User: The target is the putative ubiquitin thioesterase otu1 from Schizosaccharomyces pombe.

Target sequence: MSSLRLRLKYENQSAVETVEANATVGSFLDLVAAKFSLPRNSIALKFGFPPQDIPLVNSDVPLSTLVSSGQQILVLKNAATSFSTNEPAKPPIPNAATKPTFPPQTEISNPPAVSHQSKNTSQDPPYVSTPIGDIALRVMPDDNSCLFRALSKPLGFSPYELREIVANQVLSNPDIYSTAILGKPSIEYASWIRKETSWGGYIELSILSSHFGVEICSVDVKTGRVDSYNPQPATGQRTYIVYSGIHYDLAALAAVLWDTDVDVVLFDASDVTITPYVQQLASLLKNMHYYTDTASFSIRCTICGTGLVGEKDATAHALATGHTQFGEY

Starting nanobody, numbered sequentially: DVQLVESGGGLVQPGGSLRLSCAASGFTFSHYDVGWFRQAPGKEREFIGAISGGGSYTYYAVSEKGRFTISRDNSKNTLYLQMNSLRPEDTAVYYCAADFGTSYEFRSPTAYDYWGQGTLVTVSS

Predicted starting complex, target first:
Amino acid sequence: MSSLRLRLKYENQSAVETVEANATVGSFLDLVAAKFSLPRNSIALKFGFPPQDIPLVNSDVPLSTLVSSGQQILVLKNAATSFSTNEPAKPPIPNAATKPTFPPQTEISNPPAVSHQSKNTSQDPPYVSTPIGDIALRVMPDDNSCLFRALSKPLGFSPYELREIVANQVLSNPDIYSTAILGKPSIEYASWIRKETSWGGYIELSILSSHFGVEICSVDVKTGRVDSYNPQPATGQRTYIVYSGIHYDLAALAAVLWDTDVDVVLFDASDVTITPYVQQLASLLKNMHYYTDTASFSIRCTICGTGLVGEKDATAHALATGHTQFGEY
Amino acid sequence: DVQLVESGGGLVQPGGSLRLSCAASGFTFSHYDVGWFRQAPGKEREFIGAISGGGSYTYYAVSEKGRFTISRDNSKNTLYLQMNSLRPEDTAVYYCAADFGTSYEFRSPTAYDYWGQGTLVTVSS
Repeated sequence: MSSLRLRLKYENQSAVETVEANATVGSFLDLVAAKFSLPRNSIALKFGFPPQDIPLVNSDVPLSTLVSSGQQILVLKNAATSFSTNEPAKPPIPNAATKPTFPPQTEISNPPAVSHQSKNTSQDPPYVSTPIGDIALRVMPDDNSCLFRALSKPLGFSPYELREIVANQVLSNPDIYSTAILGKPSIEYASWIRKETSWGGYIELSILSSHFGVEICSVDVKTGRVDSYNPQPATGQRTYIVYSGIHYDLAALAAVLWDTDVDVVLFDASDVTITPYVQQLASLLKNMHYYTDTASFSIRCTICGTGLVGEKDATAHALATGHTQFGEY
Repeated sequence: DVQLVESGGGLVQPGGSLRLSCAASGFTFSHYDVGWFRQAPGKEREFIGAISGGGSYTYYAVSEKGRFTISRDNSKNTLYLQMNSLRPEDTAVYYCAADFGTSYEFRSPTAYDYWGQGTLVTVSS
């Protein structure tokens, strides 16, 4: 039985709520109304980055089809503006609600563990055979730049350059990247994300997708969920990263499994067949236990991004690394 | 223009130590990962290790077994390789290389965009 762990943000108030996996939009709206003492019909909910409306019309829709555990939900009190036509970022109407049932997995049994260590090994990467070839996992070094390293080949820039792009977008658009969205002032966030010890997440994925016009699909190993970061304007290209709870790797079509120079890492965004293939790879990785369960984390080191459970874990982390800045997960 | 210049090679007896340097110019050194490779006669280039732009992360080939230490001094734009307990099998041309981030296989020579000319290390009694 899964649960969703969501950070609720209303004005200057913040709360972490754990809701049942079968919670509906309607039941969640009731919880939010009670939590912040708001009239139910005055509430608008937004998620993701940039913030998008959670549709409230279909109150019996499972919340888990719309949001992922660990996301921030913005709570707004606003009865008069629900009729405004400004800024429809992405309307996930019923079609987009969800999806995915996995196709049957490959016949691969419990394979060897995939190493997160940077070592000289000649083992084949995890892969699945598909009608178009081998979809392989390209494992990134075990450091806090893994998101940026995974995106370097598809986007054509180094991890440092990608961090600079994010920082500059944050600084150039302070109305979009407010303290309410970033969790700290935009100047502090930009300085923080430039450090190679700072972990990237959904804010960085959204900024990079929009900056390059490339759809970025993050496929979660544990749940099989696909989170799509959709640019405006779009180039019509898509890349896939694989999220294992605290680490990002790249999914590639490997014409030669041991030769990464000939990988295909950008796909036609209109090709509906690729996502299911990457989900097959995620299913293989799930069977290998290639994931970390982040639902148990309560805090995060804001310097390196490490997820931590409680004050004792944070104290141990500070002693080991010297990092003393922590935020809610 | 990007330049990487290795130095510190030479003849050393087995069991000895040697420190190699790589002077970088023509780019902002601290922004990029850099690494060491070597090439023995008749063999392909072999990954030794790499260090991240800020120096926070180091990576080593398993075969080095703790004999080699990679470091960098960003104030001097210099990459170092400290080699201890040297063996005749360590005889090779040693190269430094810079990874501008267009590849994700950091152990492969193809991940590195710029290379030095190399410095010869000979380990012989």

Reply: Every structure and binding outcome here comes from computation, not from measurement.

User: What do the binder mutations Ala50Thr and Thr110Arg do?

Reply: Predicted binding is essentially unchanged, so the starting design remains the incumbent. In CDR3, Thr110 hydrogen-bonds to target Asp261; in the shifted pose, Arg110 lies against target Arg7, a like charge. Binder position 50 makes no lasting contact either way.

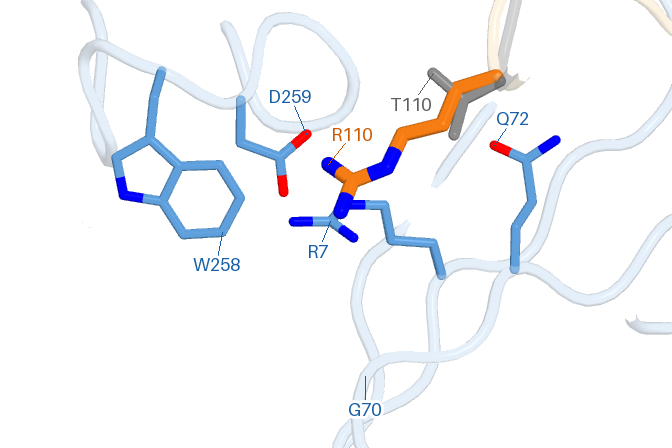
Thr110Arg, with the old side chain gray, the new one orange, and target residues including Arg7 and Asp259 blue. Each close-up shows one of several predicted models, with close polar atoms joined by dashes; the discussion ignores those that don't recur across predictions.

User: What about Asp99Met with Phe106Tyr?

Reply: This candidate ties in silico. In CDR3, Tyr106 keeps the phenylalanine's contact with target Pro141 and hydrogen-bonds to target Ser118, while position 99 stays unengaged. Binder Tyr104 loses its hydrogen bond to target Asp263, possibly offsetting the additions.

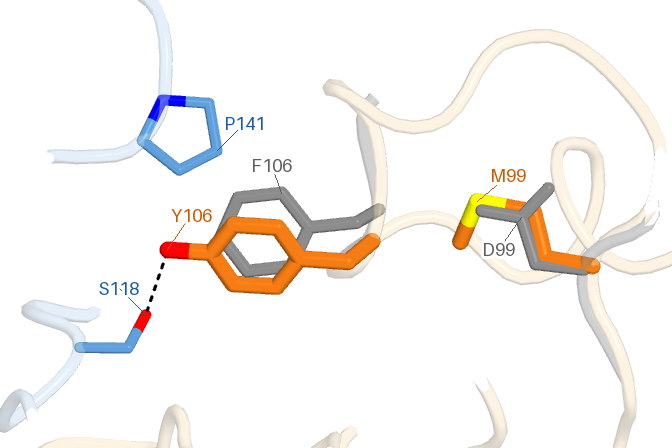
Phe106Tyr and Asp99Met, with target Ser118 and Pro141.

User: And Ala98Lys with Thr110Arg?

Reply: The predicted effect is neutral. Binder Arg110 now forms salt bridges with target Asp259 and Asp261, while CDR3 position 98 has no steady partner. The contacts don't explain why matching these charges brings no benefit.

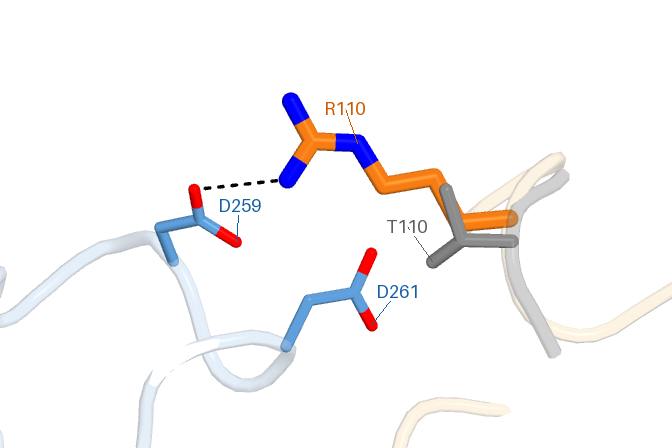
Thr110Arg, with target Asp259 and Asp261.

User: Suppose Phe100Tyr joins Ala98Lys and Thr110Arg.

Reply: The prediction stays level. Binder Phe100 only grazes target Ser158, whereas Tyr100 meets target Phe49, Lys90 and Pro91 and hydrogen-bonds to Asp261. However, binder Arg110 forms no salt bridges, and binder His31 loses its hydrogen bond to target Tyr160.

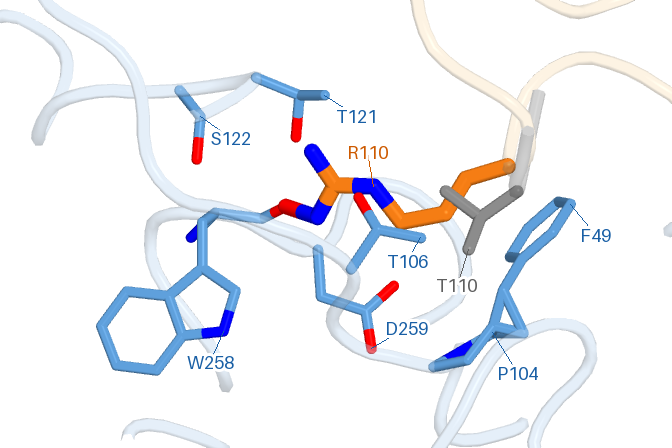
Thr110Arg, with target Phe49, Pro104 and Trp258.

User: How about Ala98Lys, Gly101Ser and Thr110Arg?

Reply: There is no appreciable predicted change, and the starting design stays. Binder Ser101 makes a backbone hydrogen bond to target Ser152, which glycine only brushes, and Arg110 pairs with target Asp259 and Asp261. Extra contacts evidently need not improve a prediction.

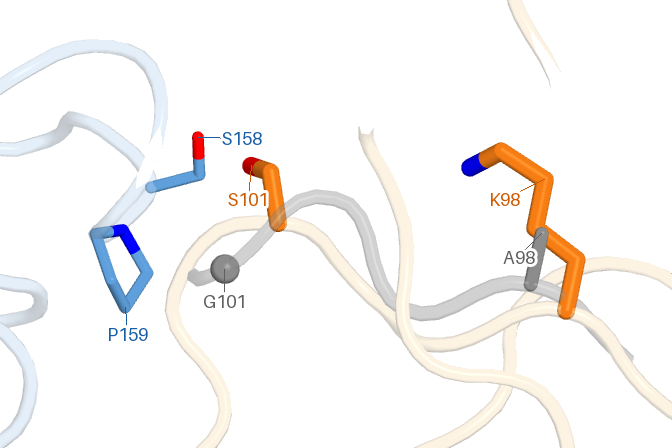
Gly101Ser and Ala98Lys, with target Ser158 and Pro159.

User: What happens with Ser30Arg, Val62Lys and Thr110Arg?

Reply: This candidate comes out slightly ahead in the prediction and becomes the incumbent. Arg110 again bridges target Asp259 and Asp261, while CDR1 position 30 and framework position 62 remain unengaged. As the pose shifts, binder Tyr32 bonds to target Glu161, and binder Thr102 and Asp113 to target Arg7. No single mutation can take the credit.

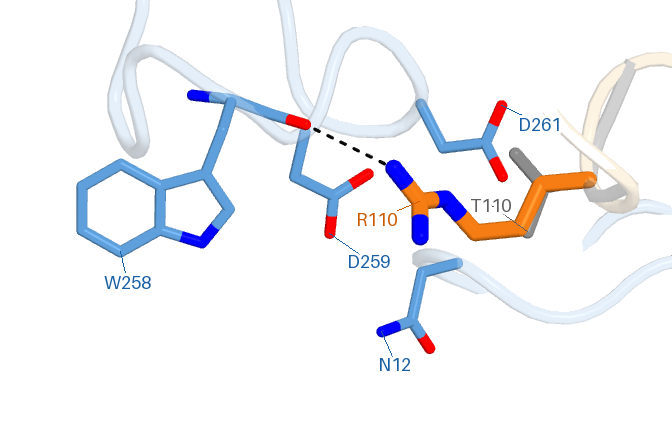
Thr110Arg, with target Trp258, Asp259 and Asp261.

User: From there, what about Gly53Tyr with the reversions Arg30Ser and Lys62Val?

Reply: Predicted binding is improved, giving an incumbent that carries Tyr53 and Arg110. In CDR2, Gly53 hardly reaches target Glu196, but tyrosine rests against target Pro159, Tyr160 and Glu196 and hydrogen-bonds to Arg163. The reverted positions lack steady contacts, so a ring filling spare room is the likely explanation, though it isn't tested alone.

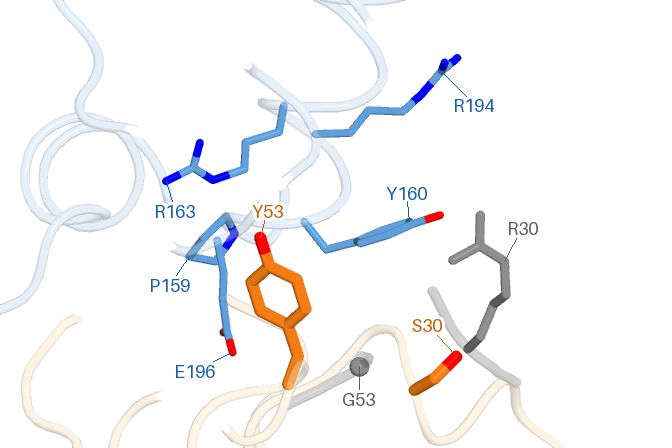
Gly53Tyr and Arg30Ser, with target Pro159, Tyr160, Arg163 and Glu196.

User: And Asp33Glu, Val62Asp and Glu64Val?

Reply: They leave predicted binding about where it is. In CDR1, Glu33 preserves the aspartate's salt bridge to target Arg149, suggesting that either acid fits. Neither framework position holds a contact before or after.

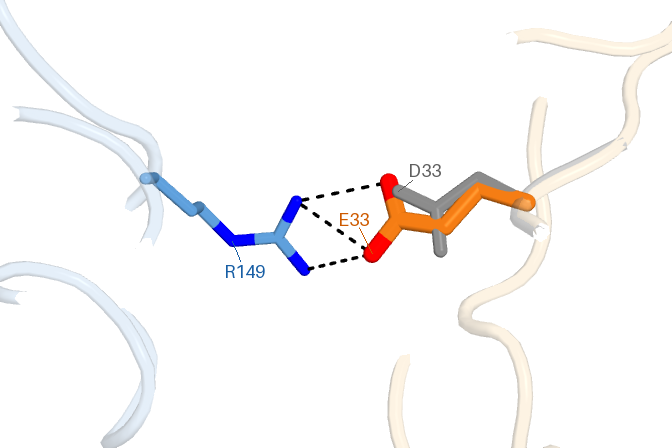
Asp33Glu, with target Arg149.

User: What do Val62Asp, Lys65Gln and Ala98Lys give?

Reply: A predicted gain, and all three carry forward. Binder Asp62 just skims target Asn120, and positions 65 and 98 still have no stable partner. Elsewhere, binder Phe100 gains target Leu74 and binder Thr102 gains target Phe157. The effect may be indirect, through how CDR3 sits.

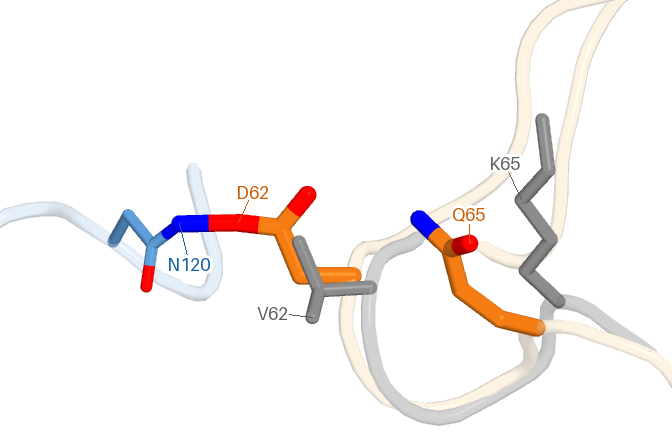
Val62Asp and Lys65Gln, with target Asn120.

User: How does Gly101Lys fare alone?

Reply: It underperforms in silico and is dropped. Where glycine makes glancing contact, lysine lies against target Phe157 and Ser158 and hydrogen-bonds to the backbones of Gly156 and Ser158. Meanwhile, binder Tyr57 loses target Asn144 and binder Phe100 loses target Leu74. The long side chain probably pushes the binder into a less favorable pose.

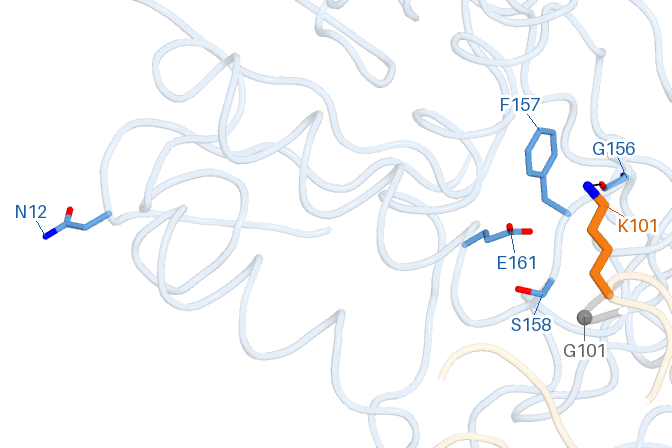
Gly101Lys, with target Gly156, Phe157 and Ser158.

User: What about Asp62Val, Gln65Lys and Asp99Glu?

Reply: The candidate matches the incumbent in the prediction and isn't kept. Binder position 62 gives up its faint contact with target Asn120, while 65 and 99 stay unengaged. Undoing both framework mutations without cost hints that Lys98 matters here, although Asp99Glu clouds the comparison and earlier Lys98 candidates only tie with the start.

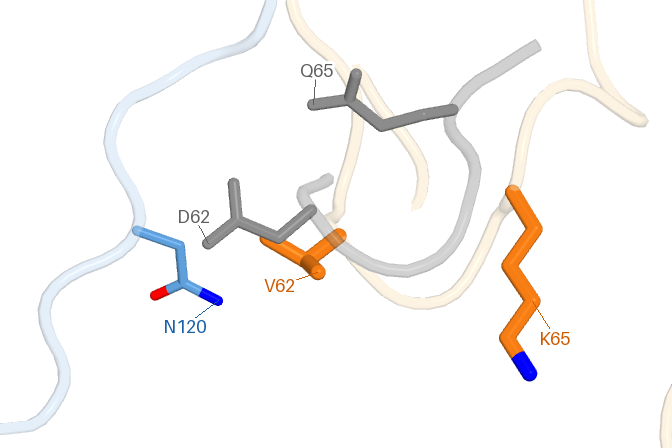
Asp62Val and Gln65Lys, with target Asn120.

User: And Glu64Val, Gln65Lys and Phe100Arg?

Reply: Predicted binding is about the same, so the incumbent stands. Binder Phe100 sits against target Lys9 and Leu74, whereas Arg100, like both framework positions, finds no consistent partner. That aromatic contact appears dispensable.

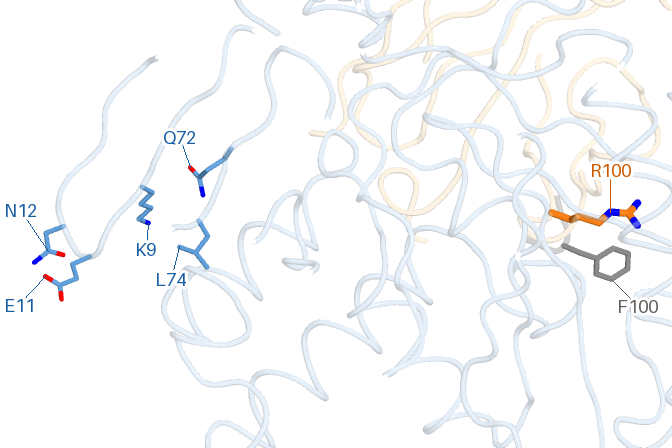
Phe100Arg, with target Lys9 and Leu74.

User: What follows from Ser52His, Gly54His and Ser56Lys?

Reply: A large predicted loss, and none is retained. In the incumbent, all three CDR2 positions hydrogen-bond to target Glu196 through side chain or backbone. The candidate cannot be placed reliably, so its contacts are unknown. Bulkier residues plausibly disrupt the loop cradling that carboxylate, but the mutations can't be blamed individually.

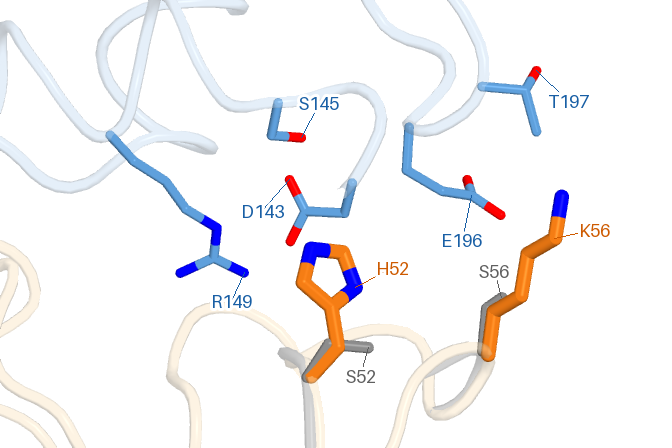
Ser52His and Ser56Lys, with target Asp143, Arg149 and Glu196.

User: What does Phe100Arg do by itself?

Reply: Its predicted effect is neutral, leaving the incumbent in place. Arginine trades packing against target Lys9 and Leu74 for a salt bridge to target Asp261. The earlier Arg100 candidate ties without that bridge, so the position seems simply tolerant.

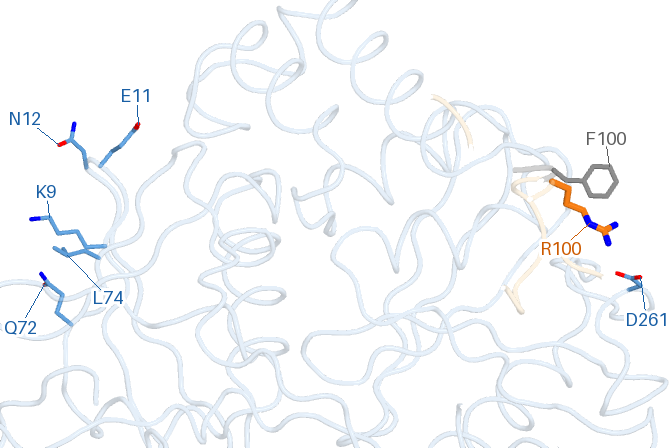
Phe100Arg, with target Lys9, Leu74 and Asp261.

User: Which design is best overall?

Reply: The incumbent, carrying Gly53Tyr, Val62Asp, Lys65Gln, Ala98Lys and Thr110Arg, comes out far ahead of the start in the prediction, with a confidently modelled interface.

Its sequence: DVQLVESGGGLVQPGGSLRLSCAASGFTFSHYDVGWFRQAPGKEREFIGAISYGGSYTYYADSEQGRFTISRDNSKNTLYLQMNSLRPEDTAVYYCAKDFGTSYEFRSPRAYDYWGQGTLVTVSS

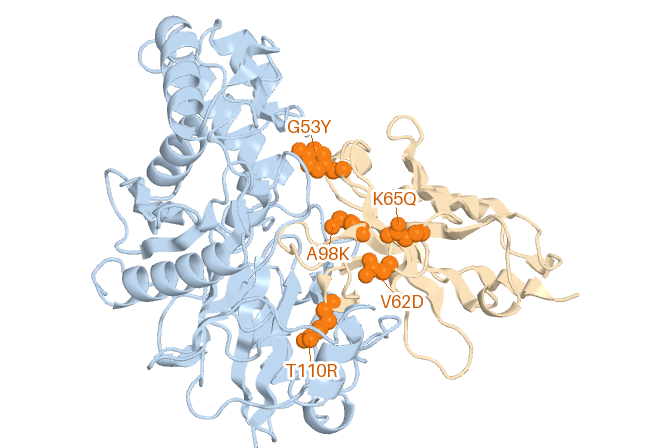
The final complex, with the target pale blue, the binder pale orange and the mutated side chains as orange spheres.

User: What does this target want from a binder?

Reply: The predictions favor small CDR2 residues, Ser52, Gly54, Gly55 and Ser56, donating hydrogen bonds to target Glu196. Around them they favor tyrosines, which both pack and hydrogen-bond: Tyr53 by target Tyr160 and Arg163, and Tyr57 and Tyr59 by target Asp143. In CDR1, His31 meets target Tyr160, and an acid at 33 pairs with target Arg149.

In CDR3, aromatic Tyr104 lies against target Met140 and Leu250 while bonding to Asp263, and a ring at 106 covers target Pro141. Binder Arg110 complements target Asp259 and Asp261, though its predicted gain appears only alongside other mutations.

The predictions argue against lysine at binder position 101 and against enlarging 52, 54 and 56 together. Any new contact needs weighing against those it displaces.